A phenylalanine on a surface loop is the landmark of this site on a flavodoxin-like domain-containing protein from Methanocella. The binder is a 93-residue miniprotein. All structures and outcomes here are computed, not measured.

Target: MKIGIIVHSQTGHNLAVAEALKAKLAAAGHSANIERINPVDPKQTDAKKIQIEKLPDLSAYDALVLAAPVQAFSLSNVMKAYLPHLPALNGKKVAIFVTKGLPFNWTGGNSSVSAIKNAVESKGGVVVGSELMAWGGDADRDKRIGDMVDRLSKLF

Starting binder: QSVVERYKDNVSIYDLRDGPDLPADYRARIVFADGRSIVLNVYANVPLSDEDIVELVAHAARDAGLKVKSVTLKRRLPDGTYEEVYRKDFPNQ

The two are predicted to dock like this:
């Protein structure tokens, strides 16, 4: 499949996961591209005024991965600003991954996954799976990334 | 009418390594009912009282399902350090 990985990454964490996923998908015989979304003005403090620098063309992709961090308690403001721009997805398979820095058992990660899922489904996409990963300390992070990426790659 | 309804979109909250490419206007320390605490960067794009900022920060945490015990607010000074300016306890989260 030709797979677009649409990612917001402020601190590099989601980009690192997206690169690992791209490599895993390529090893499985897919063609995967990373489409990083960025704000026009990285100094913008008003969440409602965030503009996305470049909207990726999704028409060439058979399937998508949408990825963003939780920023404090909710889905990143850049991803929130992007989601209304999703085109009609016409049954495209979509996987979701979200990273969070705050302690486990908070609902902010689950609500962030749900926000992306709801936006995808409202555009006719089919969510085939989702992952939520806490960054927690340095111990076993590379293993946790590898395991998550392995699960995500098997959704296609 | 409520501070939250009026100003929720004028305050943005991030961990220390996230957010706009500007130094934070404030830092907030939240202590949760279970005793754990975090420190967050806070940006306000309109003038707000220290109390209103704390209410907005506490609301964001509660909306995420967290039980807030207290919030301590620090303001950024011209020399780049942060000075405590307000604190509020939240009984019965």
């Amino acid at each position: 499949m030709k797979i677009g990985i649409i990612v917001h990454s402020q601190t590099g964490h989601n980009l690192a996961v997206a690169e690992a996923l791209k490599a895993k998908l390529a090893a499985a015989g897919h063609s995967a591209n990373i489409e990083r979304i960025n704000p026009v003005d990285p100094k913008q403090t008003d969440a409602k005024k965030i503009q996305i620098e470049k909207l990726p063309d999704l028409s060439a992709y058979d399937a998508l991965v949408l990825a963003a961090p939780v920023q404090a308690f909710s889905l990143s403001n850049v991803m929130k600003a992007y989601l209304p721009h999703l085109p009609a997805l016409n049954g495209k398979k979509v996987a979701i991954f979200v990273t969070k820095g705050l302690p486990f058992n908070w609902t902010g990660g689950n609500s962030s996954v749900s926000a992306i899922k709801n936006a995808v489904e409202s555009k006719g996409g089919v969510v085939v799976g989702s992952e939520l990963m806490a960054w927690g300390g340095d111990a076993d992070r590379d293993k946790r990334i590898g395991d998550m990426v392995d699960r995500l790659s098997k959704l296609f | 009418q409520s501070v939250v309804e009026r100003y929720k979109d004028n305050v943005s909250i991030y961990d220390l390594r996230d957010g706009p490419d500007l130094p934070a206007d404030y830092r907030a320390r939240i202590v949760f009912a279970d005793g754990r605490s975090i420190v967050l960067n806070v940006y306000a794009n309109v003038p707000l009282s220290d109390e209103d900022i704390v209410e907005l920060v506490a609301h964001a945490a509660r909306d995420a399902g967290l039980k807030v015990k207290s919030v301590t607010l620090k303001r950024r000074l011209p020399d780049g350090t942060y000075e405590e300016v307000y604190r509020k306890d939240f009984p019965n989260q």

## Round 1: Positions 17 and 20

Binder loop residue R17 grazes the target's T11, while P20 rests against its K43, Q44 and T45. What does R17->H/P20->W do?

Predicted binding is sharply reduced, and no reliable complex emerges. Tryptophan may be too bulky for the proline's place, though either substitution could be responsible.

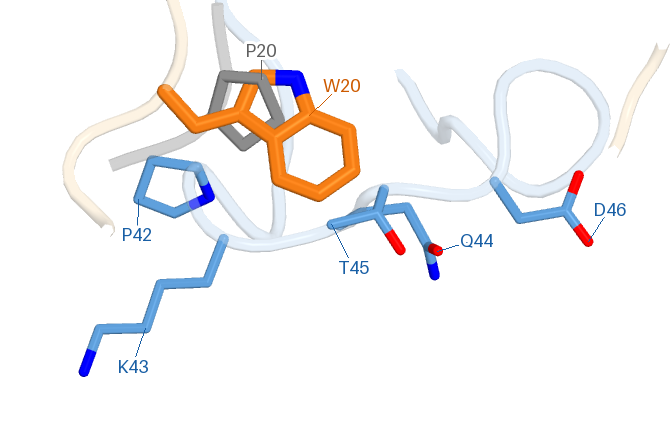
P20->W beside target residues P42 to D46, with the old side chain gray, the new one orange and the target blue. In every panel, a dashed line is a polar contact in that particular model; only those that persist from model to model count as bonds in the text.

## Round 2: Positions 38 and 66

The binder's I38, on its third strand, touches target F73 and L102, and loop residue L66 touches F73 and W106. How does I38->L/L66->R fare?

The pair is predicted to be strongly deleterious, leaving the binder's placement uncertain. Putting a charge among aromatic rings may be costly, but the reshaped side chain at 38 could also contribute.

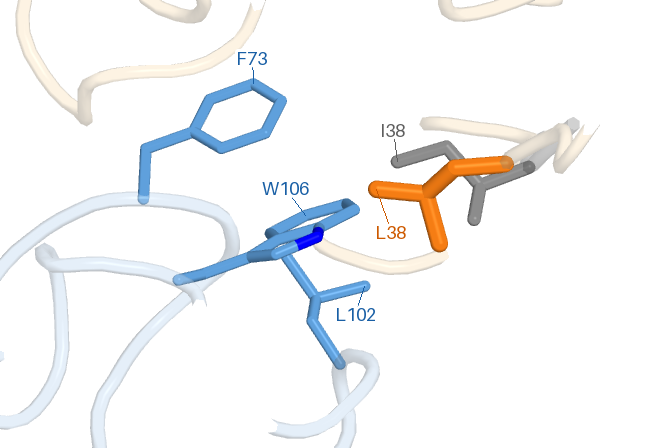
I38->L with target F73, L102 and W106.

## Round 3: Position 20

What if P20->H alone replaces the proline lying along target K43 to T45?

A much weaker binder is expected, with no dependable pose. Proline probably both shapes the binder's loop and fits compactly against the target's.

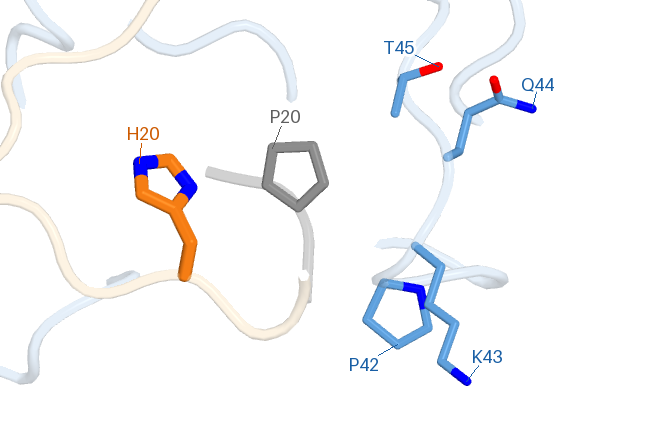
P20->H with target P42 to T45.

## Round 4: Position 60

A60, on the binder's second helix, touches target F73. What follows from A60->R?

Predicted binding is improved, and this variant becomes the current lead. Arginine keeps the F73 contact, and its long side chain plausibly covers more of the ring than a methyl group can.

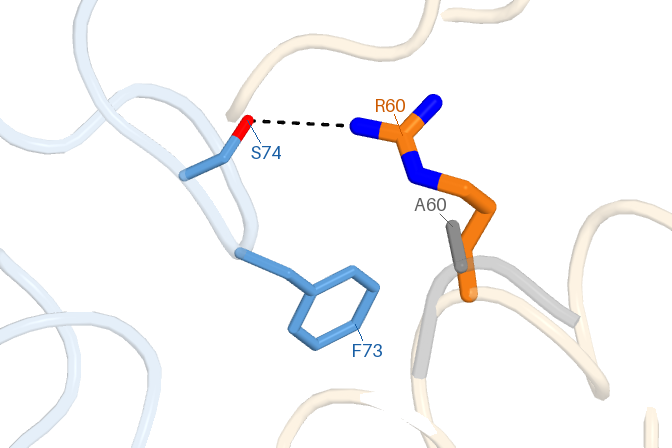
A60->R with target F73 and S74.

## Round 5: Position 63

D63, on the same helix, makes no consistent target contact. Does D63->Y matter?

It is predicted to be deleterious relative to the current lead. Tyrosine finds no lasting partner either, so the contacts do not explain the loss.

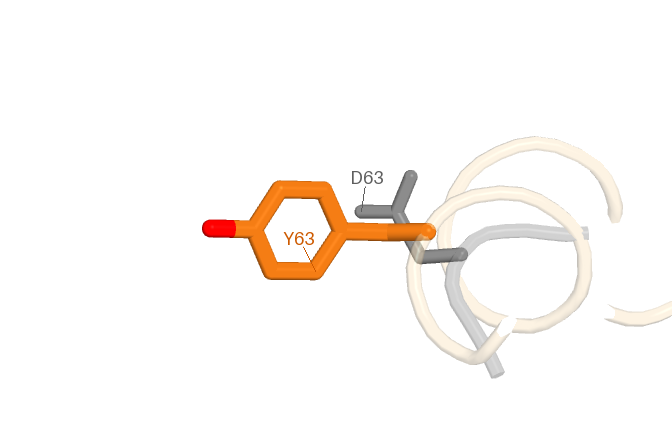
D63->Y, with no target residue near enough to draw.

## Round 6: Positions 19 and 64

In the current lead, the backbones of loop residue G19 and helix residue A64 hydrogen-bond to target Q10 and T107, respectively. A64 also touches F73. What comes of G19->A/A64->L?

Predicted binding is greatly reduced, and the model cannot settle on a complex. Both sites may need small residues for a close backbone approach, but their effects cannot be separated.

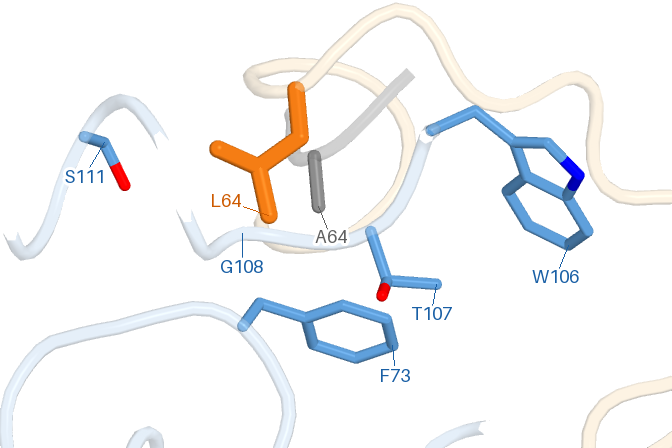
A64->L with target F73, W106 and T107.

## Round 7: Positions 22 and 60

Binder loop residue L22 brushes target K43 and T45, while R60 lies against F73. What is the effect of L22->S/R60->I?

This variant is expected to be a far weaker binder and has no trustworthy pose. Losing arginine's reach, leucine's nonpolar bulk or both could account for that.

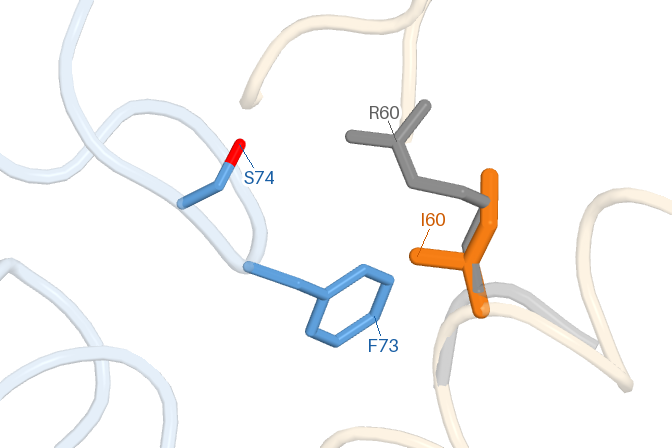
R60->I with target F73 and S74.

## Round 8: Positions 45 and 64

The binder's loop residue N45 hydrogen-bonds to target D46, and A64 meets F73 and T107. How does N45->D/A64->S compare?

The combination is predicted to be highly deleterious, with no convincing docked arrangement. The new aspartate may repel D46, and serine's hydroxyl may suit the F73 ring poorly.

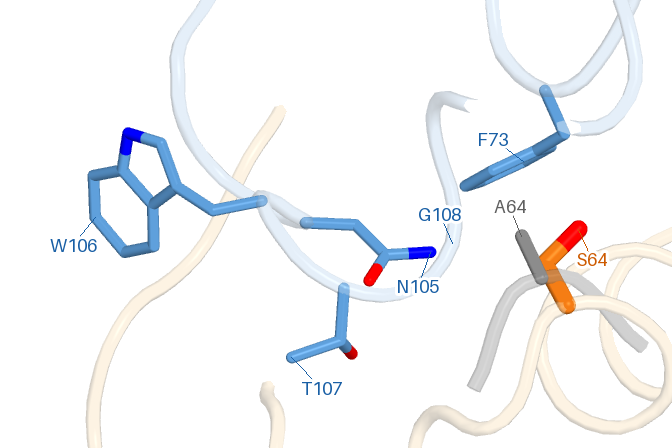
A64->S with target F73, W106 and T107.

## Round 9: Position 14

Y14, on the binder's first strand, leans on target Q71 and hydrogen-bonds to N77. What happens with Y14->L?

Predicted binding is markedly reduced. Leucine still touches Q71 but cannot bond to N77. Binder S12 gains packing against target T45, yet binder D9, D15 and D18 lose interactions with target K48, A72 and Q71, respectively. Tyrosine seems to hold this whole region in position.

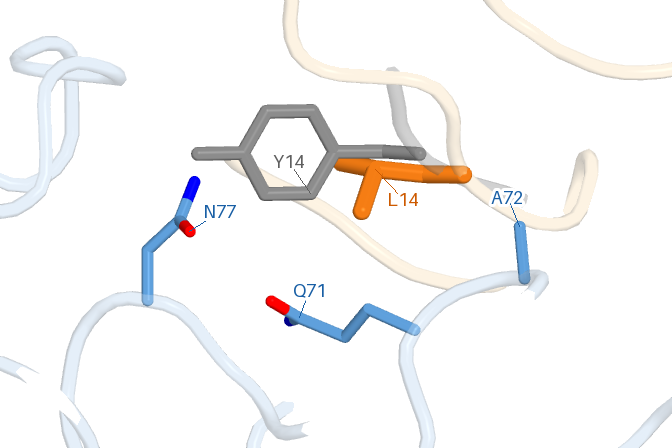
Y14->L with target Q71, A72 and N77.

## Round 10: Position 32

F32, on the binder's second strand, has no persistent target contact. What does adding a hydroxyl through F32->Y do?

A much weaker binder is expected. Tyrosine reaches target N105, and binder L66 shifts from W106 to N105. The new contact apparently comes at the expense of better hydrophobic packing.

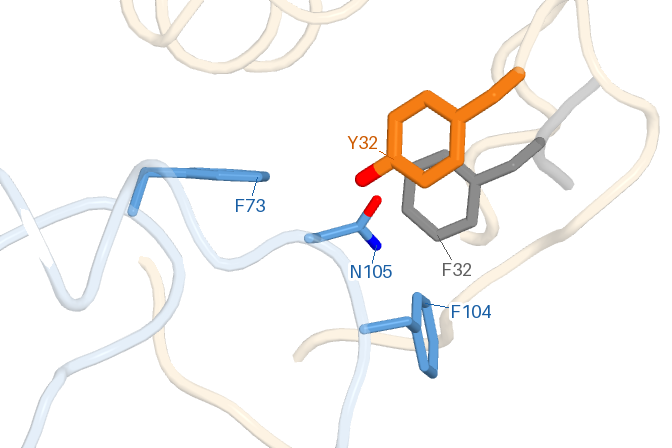
F32->Y with target F73, F104 and N105.

## Round 11: Position 22

Binder L22 only skims target K43 and T45. What does L22->G change?

It is predicted to be severely deleterious. The light contact disappears, as do hydrogen bonds from binder Y14, D15 and D18 to the target, although S12 gains packing on target T45. Leucine may brace the binder's loop, which glycine would loosen.

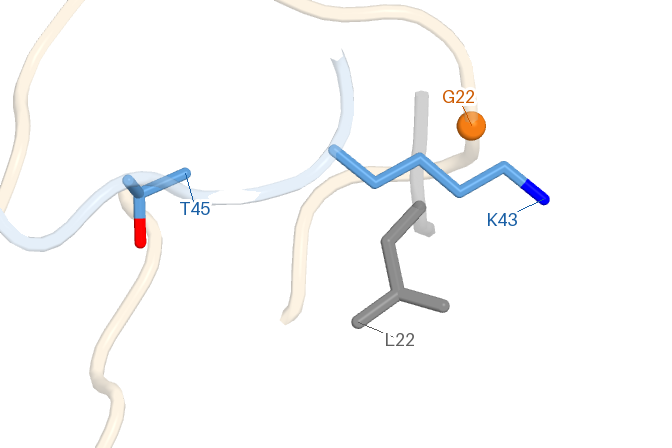
L22->G with target K43 and T45.

## Round 12: Position 14

What results when Y14->G removes the binder side chain that meets target Q71 and N77?

Predicted binding is heavily reduced, and no credible pose remains. Together with round 9, this suggests that tyrosine's ring and hydroxyl are hard to replace.

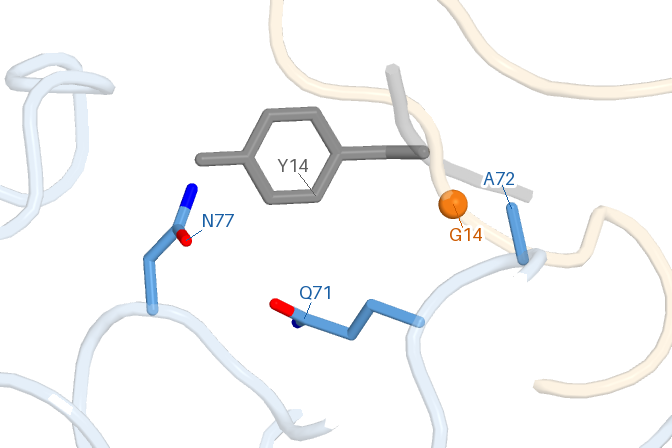
Y14->G with target Q71, A72 and N77.

## Round 13: Positions 15 and 22

Binder loop residue D15 hydrogen-bonds to the backbone of target A72, and L22 sits lightly against K43 and T45. Where does D15->N/L22->I lead?

The pair is predicted to be beneficial and joins R60 in the current lead. N15 lacks that hydrogen bond and just brushes target V70, A72 and L102, while I22 keeps leucine's light contacts. Binder N45 now packs against target D46 and hydrogen-bonds to T45 instead. A neutral amide may suit the nonpolar surroundings, or isoleucine may steady the loop, but neither is tested alone.

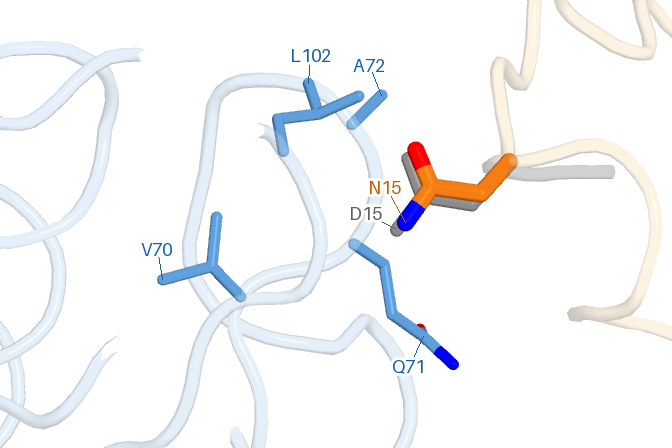
D15->N with target V70, Q71, A72 and L102.

## Round 14: Position 61

A61, on the binder's second helix, touches target F73. How does A61->I perform?

It is expected to be a far weaker binder. Isoleucine still meets F73, but binder I30 loses that ring and D18 loses target Q71, despite regained hydrogen bonds from binder N45 and A64. The branched side chain probably crowds F73 and shifts the interface.

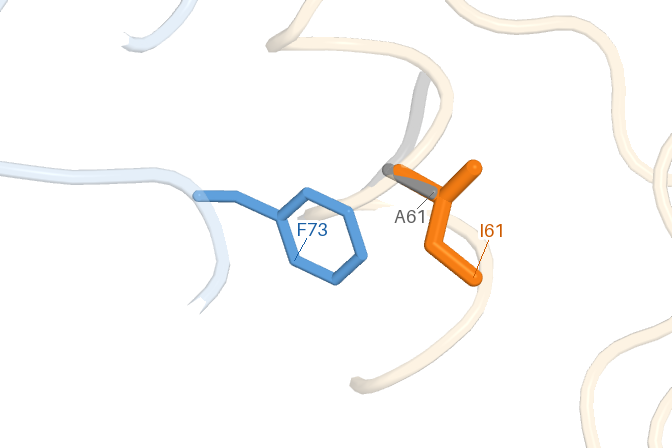
A61->I with target F73.

## Round 15: Positions 20 and 45

Binder P20 lines target K43 to T45, while binder N45 hydrogen-bonds to T45 and touches D46. What about P20->V/N45->L?

Predicted binding is substantially reduced. Valine misses target Q44, and leucine touches T45 and D46 without hydrogen bonding. Binder D18 also loses Q71, though N15 and I22 gain some packing. Lost loop rigidity and lost polar pairing are both plausible causes.

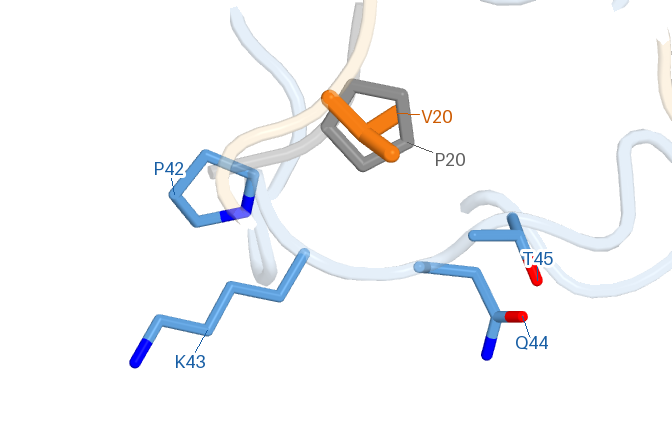
P20->V with target P42 to T45.

## What the target wants

The best design carries D15->N/L22->I/A60->R. It has a confidently modelled interface and is expected to be a much stronger binder than the start.

Final binder: QSVVERYKDNVSIYNLRDGPDIPADYRARIVFADGRSIVLNVYANVPLSDEDIVELVAHRARDAGLKVKSVTLKRRLPDGTYEEVYRKDFPNQ

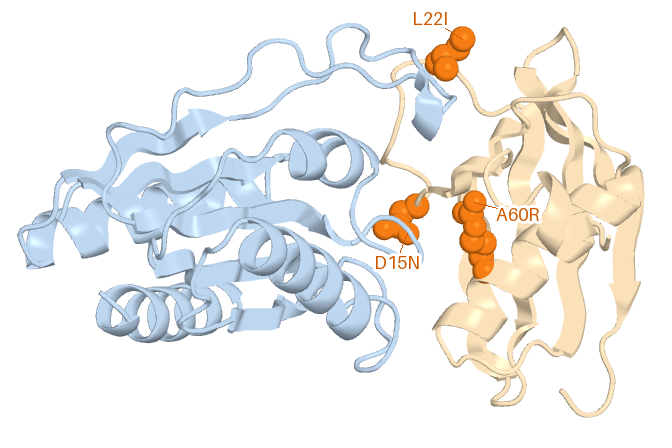
The final complex, with the target pale blue, the binder pale orange and changed side chains as orange spheres.

The predictions favor enclosing target F73 with binder I30, I38, L40 and L66, plus the long side chain of R60. Small alanines are preferred at 61 and probably at 64, though that position changes only in pairs. L66 also reaches target W106, a contact worth preserving.

Along the target's polar loops, they favor binder Y14 against Q71 and N77, G19 by Q10, P20 against K43 to T45, and N45 beside T45 and D46. Binder position 22 seems to need a hydrophobic side chain, with isoleucine there and asparagine at 15 favored as a pair.

They disfavor replacing binder P20, shrinking Y14 or residue 22, enlarging A61, and placing tyrosine at 32 or 63, even though the original residues at those two positions make no steady contact with the target.